The target is holo-[acyl-carrier-protein] synthase from Nocardiaceae, the enzyme that attaches a phosphopantetheine arm to acyl carrier protein. The site is largely helical, with strands and loops contributing, and mixes hydrophobic side chains with acidic and basic ones.

Target sequence: MTVRRGNVATPRIGCDVVTVADVARSIDLFGDRYLRRIFTPHELSVCTGAARTQRLAARFAAKEAVMKVLRPRDEAIPWRSIEIRREPWGGCSVQLDGNAAARASDEQLTDFQVSLSHEPEYALATVAATRTAVTEREQA

Starting binder, an 89-residue miniprotein: MFSHSLYRQLQMMVAVLFGEDDDDVDIDEIVKGFSPENKEKARKFLLVLRKGAKEKNYKKKIKENFSEEEVEEAIQIILQNGGPNLKNQ

Co-folded model of the target and the binder:
């Protein structure tokens, strides 16, 4: 029996659904303070027009989905350390910094991917990342 | 253990109310005009939440001081009564 070490890449997945009305209520209750503390300047700049609140809700759902992938214990990960960027091809990407980036490194997570969807009532996000871990396998 | 929805609300409140250095809201202004009972419940909760936010352990602090039901009640009091006060900060 031989023990061999190798890198194993496995997906880690998170998803979240957000009621658009809950985001609207947070904006009504907290105003600009909510927007500035939850979303980055880039996110605010690309969430415009008639679907503004839906787009914000989708990004909030995406941040929550990222947090489910990061699996933080009791430490706080600021929502603004997770940025959901609009890309030229029309999709979105995940940018991590600060505490979110540190947690991703600790968990050996790379290659974050995100997909968003929204309707008037709900927004949905799914996030996947690659977790690379060293494993020991017995070889026959 | 608190529900995921409740942890989301706690994290949002920390980020919005206590998430920047000294740009914290004034707790006494938040609860201004609440009934005496609502003021006591909201103030107690917000003081513990602020301390936990500054020490970066608010989930632990809240769990040590309140039941899940007490947290839900305090949040509802703040959301139902505090909007005008929060917008003035």
């Amino acid at each position: 029996m031989t023990v061999r070490r190798g890198n194993v890449a496995t997906p880690r997945i998170g998803c979240d659904v957000v009621t658009v009305a809950d985001v609207a209520r947070s904006i009504d209750l907290f105003g600009d303070r909510y927007l500035r503390r939850i979303f980055t300047p880039h996110e605010l700049s690309v969430c415009t027009g008639a679907a503004r609140t839906q787009r914000l809700a989708a990004r909030f759902a995406a941040k929550e989905a990222v947090m489910k992938v990061l699996r933080p214990r009791d430490e706080a990960i600021p929502w603004r350390s997770i940025e959901i960027r609009r890309e030229p091809w029309g999709g979105c990407s995940v940018q991590l910094d600060g505490n979110a980036a540190a947690r991703a490194s600790d968990e050996q997570l790379t290659d974050f991917q995100v997909s968003l969807s929204h309707e008037p009532e709900y927004a949905l996000a799914t996030v996947a990342a690659t977790r690379t871990a060293v494993t020991e396998r017995e070889q026959a | 253990m608190f529900s995921h929805s409740l942890y989301r609300q706690l994290q949002m409140m920390v980020a919005v109310l206590f998430g920047e250095d000294d740009d914290d809201v004034d707790i006494d202004e938040i609860v201004k005009g609440f009934s005496p009972e609502n003021k006591e419940k909201a103030r107690k909760f917000l003081l513990v939440l602020r301390k936990g936010a500054k020490e970066k352990n608010y989930k632990k602090k809240i769990k040590e001081n309140f039941s899940e039901e007490e947290v839900e009640e305090a949040i509802q009091i703040i959301l139902q009564n505090g909007g005008p006060n929060l917008k003035n900060q």

Every structure and binding outcome here comes from computation, not experiment.

Initially, the binder's first helix lies against target Phe30, Tyr34 and Trp79, the following loop meets target Arg33 and Arg37, and the fifth helix rests on target Leu29 and Phe30. Each candidate mutates the baseline, meaning the best binder so far.

## Candidate 1: p.Phe18Glu

The p.Phe18Glu variant is predicted to bind the target less tightly than the baseline. Either loop residue only grazes the target, but the pose shifts, and binder Val16 and Leu17 lose target Ile38 and Phe30, respectively. Phenylalanine may help position the neighboring helix.

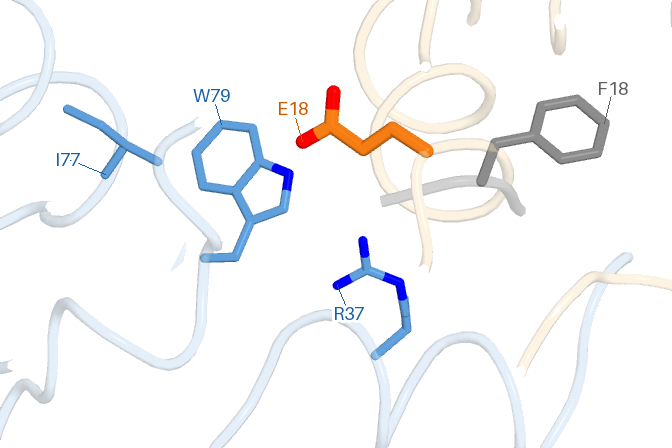
Close-up of p.Phe18Glu, with the old binder overlaid on the new pose, the old side chain gray, the new one orange, and target Arg37, Ile77 and Trp79 blue. Dashes in these pictures mark polar contacts in a single prediction; the discussion ignores those that don't recur across predictions.

## Candidate 2: p.Lys56Arg

Against the target, p.Lys56Arg performs on par with the baseline in the model. Both positive side chains merely brush the target loop around Asp74. Ties, like losses, are not carried forward.

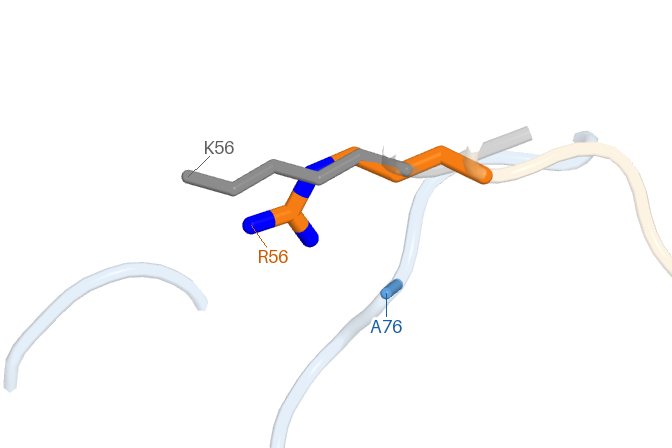
The p.Lys56Arg mutation beside target Ala76.

## Candidate 3: p.Met12Val

Consider p.Met12Val, which helps predicted binding. In the first helix, methionine touches target Phe30 and Tyr34, whereas valine nestles among Tyr34, Phe60 and Trp79. Its compact, branched shape probably suits these rings better, although binder Val16 loses some packing. This becomes the baseline.

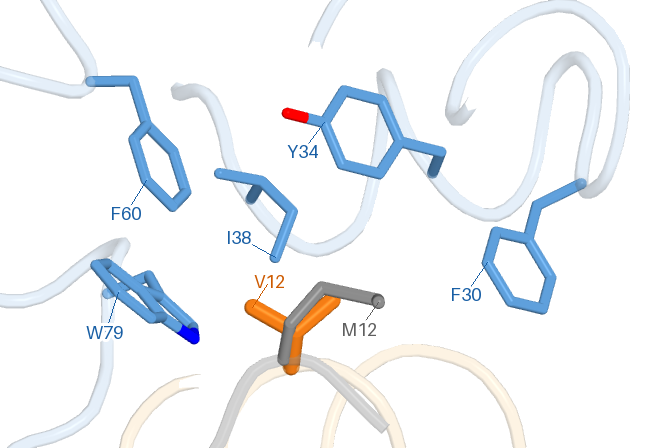
The p.Met12Val mutation among target Phe30, Tyr34, Phe60 and Trp79.

## Candidate 4: p.Gln80Asn

Given p.Gln80Asn, the model expects essentially unaltered binding. Neither amide in the fifth helix has a lasting target contact, so glutamine stays.

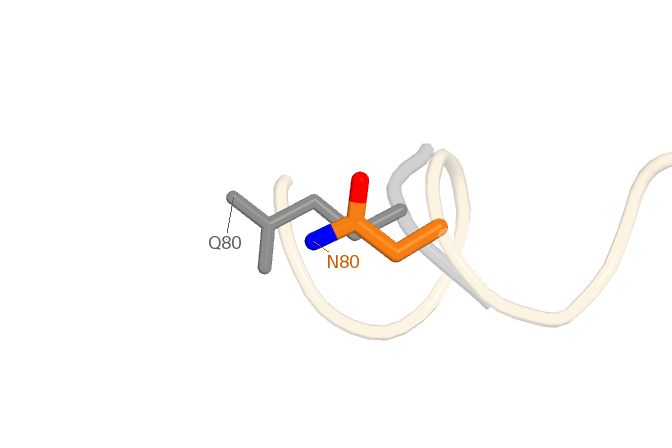
The p.Gln80Asn mutation, with no target residue close enough to draw.

## Candidate 5: p.Tyr58Lys

The p.Tyr58Lys mutation hurts predicted binding. Tyrosine in the fourth helix rests against target Ala76, while lysine finds no steady partner. Binder Gln11 and Val12 also lose contacts, suggesting that the ring supports the nearby interface. Tyrosine stays.

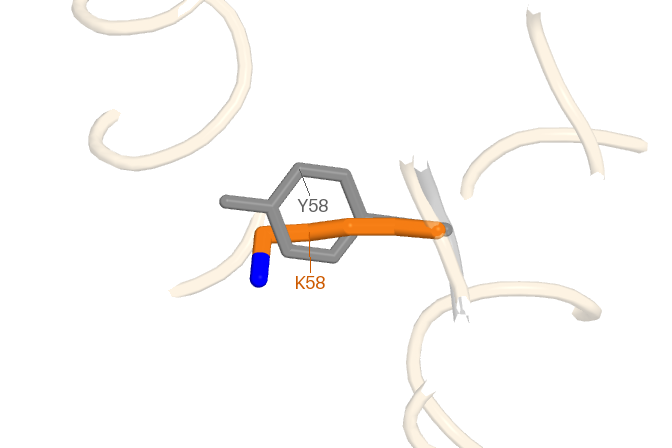
The p.Tyr58Lys mutation, with the old binder overlaid on the new pose and no target residue in range.

## Candidate 6: p.Gln89His

The modelled complex with p.Gln89His is about as tight as the baseline's. The binder's last residue only skims target Arg33 in either form, and the mutation is set aside.

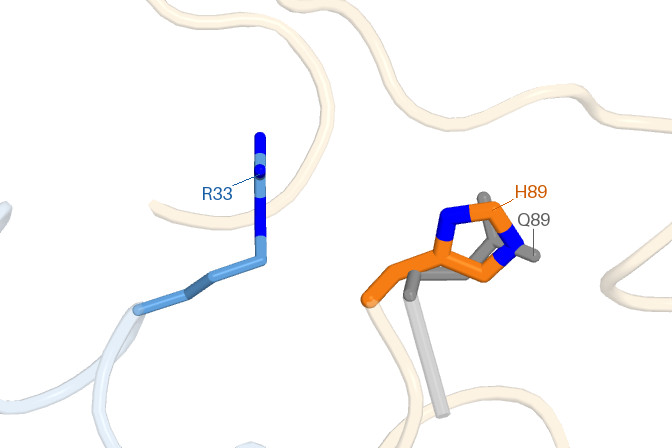
The p.Gln89His mutation near target Arg33.

## Candidate 7: p.Asp21Glu

Against the target, p.Asp21Glu is predicted to match the baseline. The loop keeps its negative charge, and neither acid engages the target consistently here. Aspartate stays.

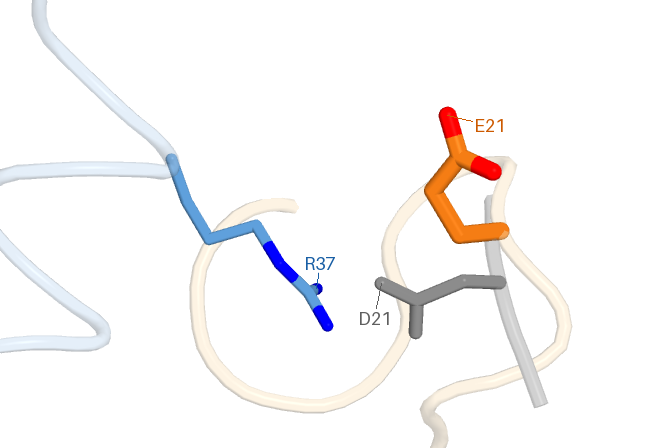
The p.Asp21Glu mutation near target Arg37.

## Candidate 8: p.Val16Tyr

Now take p.Val16Tyr, which greatly hurts predicted binding. Valine in the first helix sits against target Phe30 and Tyr34, with backbone hydrogen bonds to Arg33 and Arg37. The variant cannot be placed reliably on the target and is dropped. The ring may simply be too large.

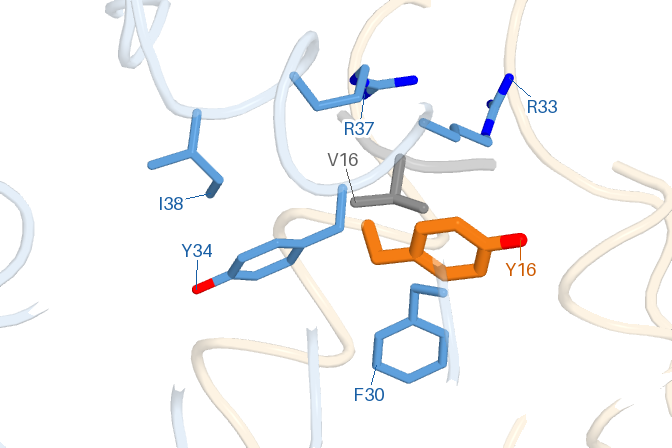
The p.Val16Tyr mutation with target Phe30, Arg33, Tyr34 and Arg37.

## Candidate 9: p.Gln11Arg

Given p.Gln11Arg, the model expects improved binding. Glutamine in the first helix touches target Met67 and Trp79 and hydrogen-bonds to the Ile77 backbone. Arginine keeps Trp79 and trades the others for a salt bridge with target Glu64, a pairing of opposite charges that plausibly drives the gain. Binder Val16 also regains packing against target Arg33 and Ile38. Arg11 joins the baseline.

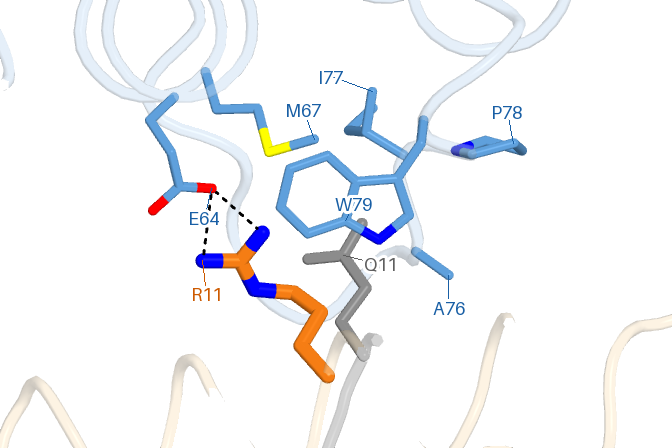
The p.Gln11Arg mutation with target Glu64, Met67, Ile77 and Trp79.

## Candidate 10: p.Arg8His

The p.Arg8His mutation weakens computed binding. Arginine in the first helix forms salt bridges with target Asp16 and Glu64 and leans on Phe60. Histidine keeps only Phe60, probably because it is shorter and mostly uncharged. Arginine stays.

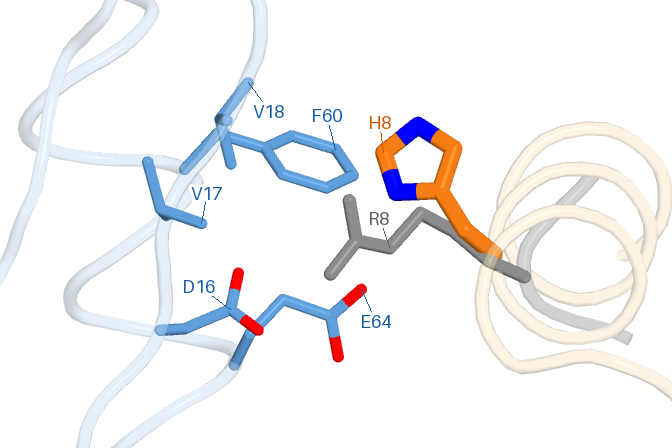
The p.Arg8His mutation with target Asp16, Phe60 and Glu64.

## Candidate 11: p.Val16Tyr

The complex with p.Val16Tyr, now alongside binder Arg11, is predicted to be far weaker than the baseline's. Tyrosine retains target Phe30, Arg33 and Tyr34 but loses Ile38 and the backbone bond to Arg37. Binder Arg8, Val12 and Leu17 also lose packing, as though the ring props the helix away. Valine stays.

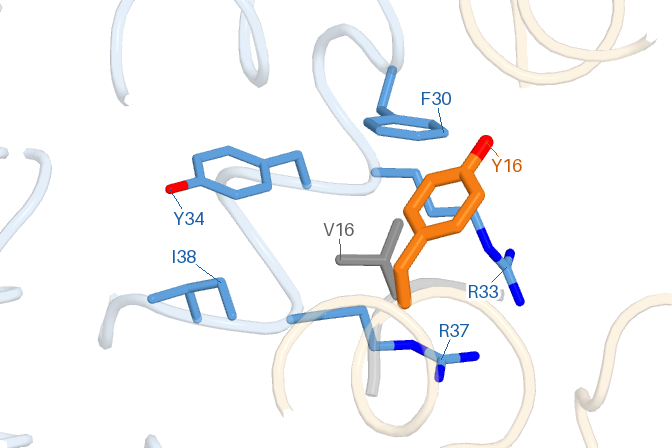
The p.Val16Tyr mutation among target Phe30, Arg33, Tyr34, Arg37 and Ile38.

## Candidate 12: p.Arg11Val

Against the target, p.Arg11Val performs worse than the baseline in the model. Valine still touches target Trp79 but cannot form the salt bridge with Glu64. Hydrophobic contact alone seems a poor substitute, and arginine remains.

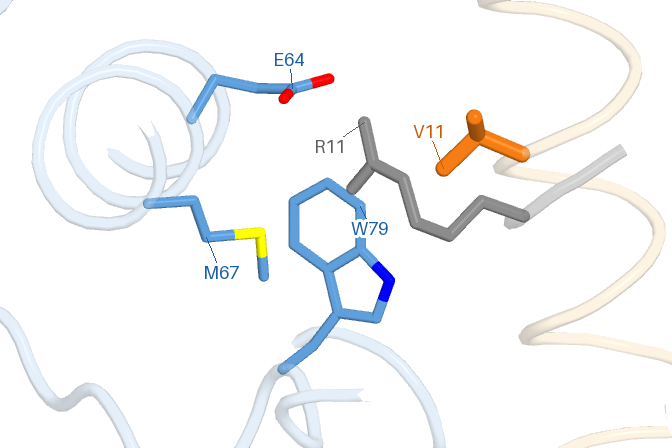
The p.Arg11Val mutation with target Glu64, Met67 and Trp79.

## Candidate 13: p.Leu86Ile

Turn to p.Leu86Ile, which leaves predicted binding about the same. Leucine in the fifth helix reaches target Leu29 and Phe30, and isoleucine only Phe30. The position appears tolerant of this reshaping, but the baseline is unchanged.

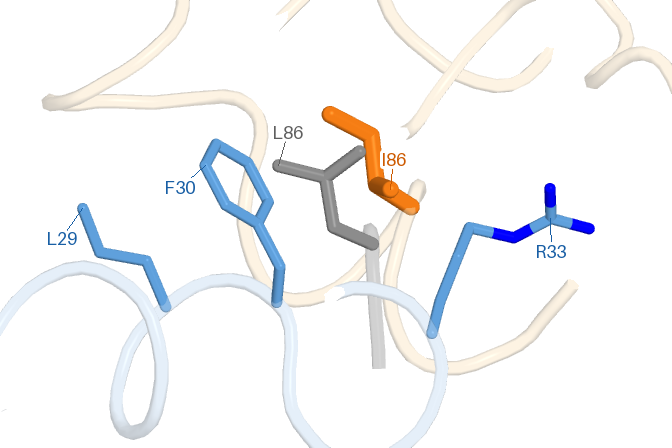
The p.Leu86Ile mutation beside target Leu29, Phe30 and Arg33.

## Candidate 14: p.Arg11Glu

Given p.Arg11Glu, the model expects diminished binding. Contact with target Trp79 survives, but the salt bridge gives way to a negative charge beside target Glu64, presumably repelling it. Arginine stays, and its advantage over glutamine, valine and glutamate points to a preference for positive charge.

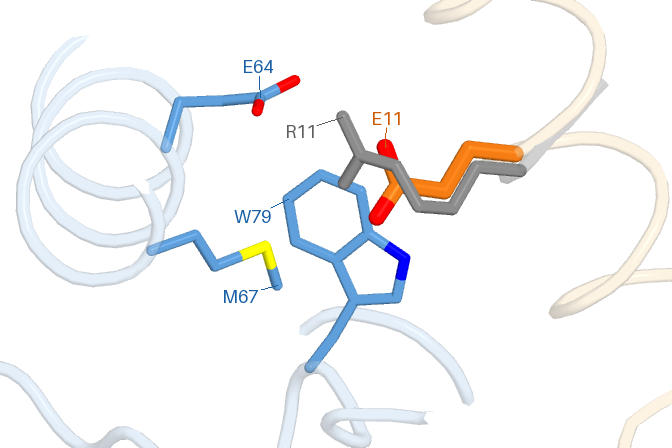
The p.Arg11Glu mutation with target Glu64, Met67 and Trp79.

## Candidate 15: p.Ala15Gly and p.Gln80Glu

Together, p.Ala15Gly and p.Gln80Glu help predicted binding. Glycine in the first helix keeps alanine's backbone bond to target Arg37, and position 80 still has no steady partner. Elsewhere, binder Val14, Lys56 and Tyr58 gain contact with target Ala76, Glu75 and Asp74, respectively, while binder Val16 and Asp23 lose backbone bonds to target Arg37. Removing a methyl group may let the binder settle differently, but neither mutation is tested alone, so neither can take the credit. Both enter the baseline.

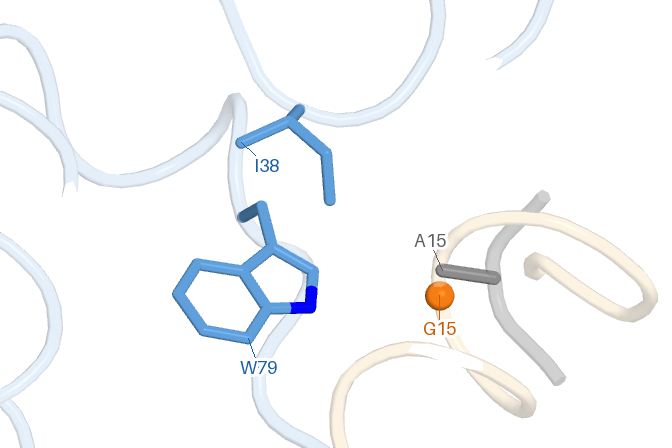
The p.Ala15Gly mutation near target Ile38 and Trp79.

## Candidate 16: p.Val16Trp and p.Glu20Tyr

The modelled complex with p.Val16Trp and p.Glu20Tyr is far weaker than the baseline's. Tryptophan loses valine's contact with target Ile38. In the loop, tyrosine spreads over target Ala76, Ile77 and Pro78 but gives up glutamate's hydrogen bond to Asn99. Crowding at binder position 16 would fit the earlier results, though the effects cannot be separated. Neither is kept.

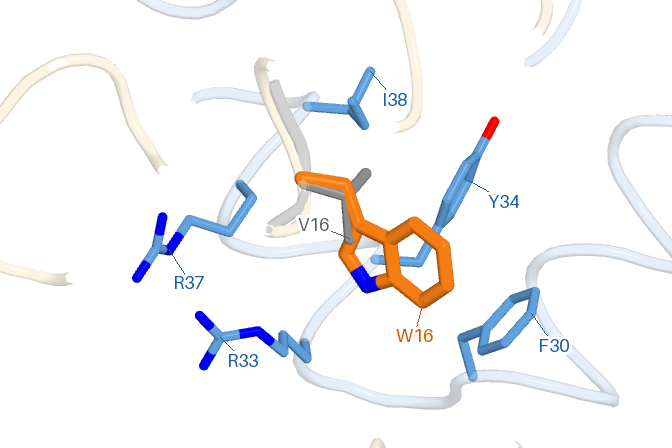
The p.Val16Trp mutation among target Phe30, Arg33, Tyr34 and Ile38.

## Candidate 17: p.Val16Glu

Against the target, p.Val16Glu is predicted to perform far worse than the baseline. Valine fits among target Phe30, Tyr34 and Ile38, whereas glutamate yields no trustworthy pose. Burying a charge there is probably costly, even with target arginines nearby. Valine stays.

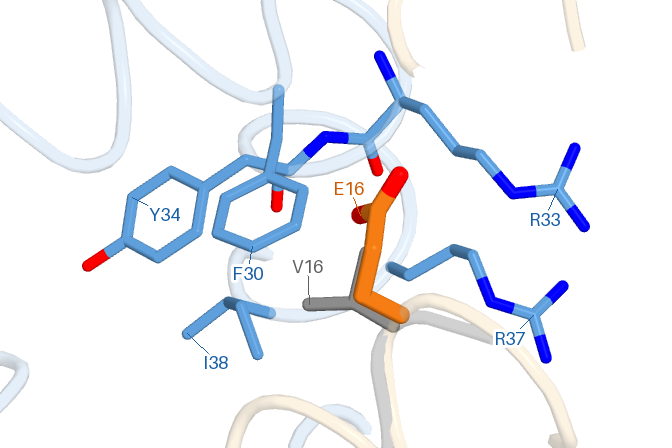
The p.Val16Glu mutation with target Phe30, Arg33, Tyr34, Arg37 and Ile38.

## Candidate 18: p.Phe18Glu and p.Asp24Trp

Consider p.Phe18Glu with p.Asp24Trp, a pair of loop mutations that greatly hurts predicted binding. Glutamate turns a glancing contact with target Arg37 into a backbone hydrogen bond, while tryptophan loses aspartate's faint contact with target Arg33. Binder Arg11, Val14 and Val16 all lose interactions, so the altered loop may unseat the first helix. Each mutation's share is unclear, and both are dropped.

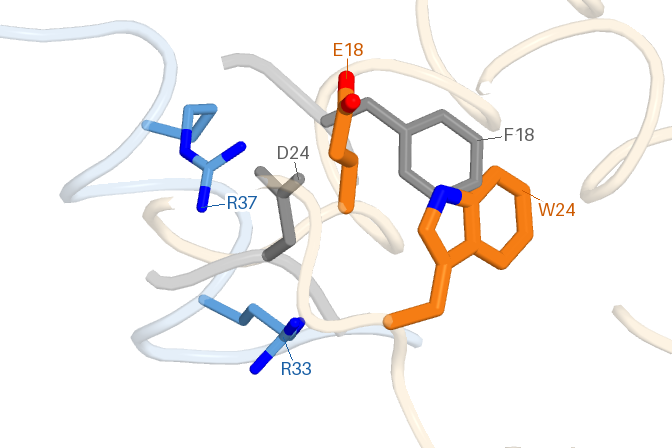
The p.Phe18Glu and p.Asp24Trp mutations near target Arg33 and Arg37.

## What the predictions favor

The best design carries p.Gln11Arg, p.Met12Val, p.Ala15Gly and p.Gln80Glu. It has a confidently modelled interface and is predicted to bind far better than the starting binder.

Final sequence: MFSHSLYRQLRVMVGVLFGEDDDDVDIDEIVKGFSPENKEKARKFLLVLRKGAKEKNYKKKIKENFSEEEVEEAIQIILENGGPNLKNQ

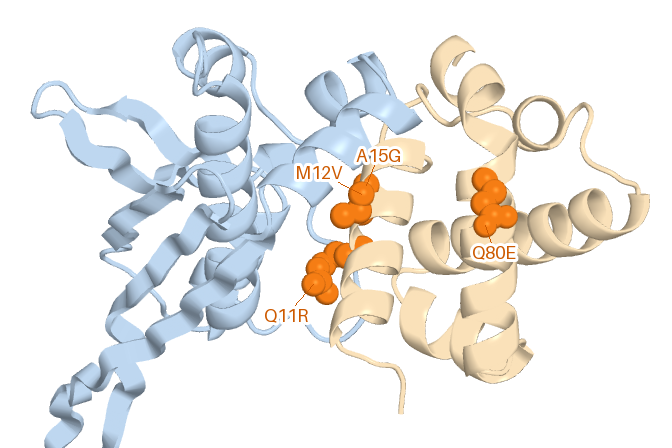
The whole final complex, with the target pale blue, the binder pale orange and side chains that differ from the start as orange spheres.

The predictions favor a first helix that combines positive charge with compact hydrophobic side chains. Binder Arg8 pairs with target Asp16 and Glu64, and binder Arg11 with target Glu64. Valine at binder position 12 suits target Tyr34, Phe60 and Trp79, and valine at 16 suits target Phe30, Tyr34 and Ile38. Binder Gly15 is supported only in combination with Glu80.

Around that core, the favored binder keeps Phe18 in the loop, Tyr58 against the target loop from Asp74 to Ala76, and an aliphatic residue at 86 against target Phe30. Its acidic Asp21 and Asp23 meet the target's arginines, although their charge is never tested.

The predictions argue against removing the positive charge at binder position 8 or 11, against replacing the rings at 18 and 58 with the charged residues tried, and most strongly against a bulky aromatic or an acid at position 16.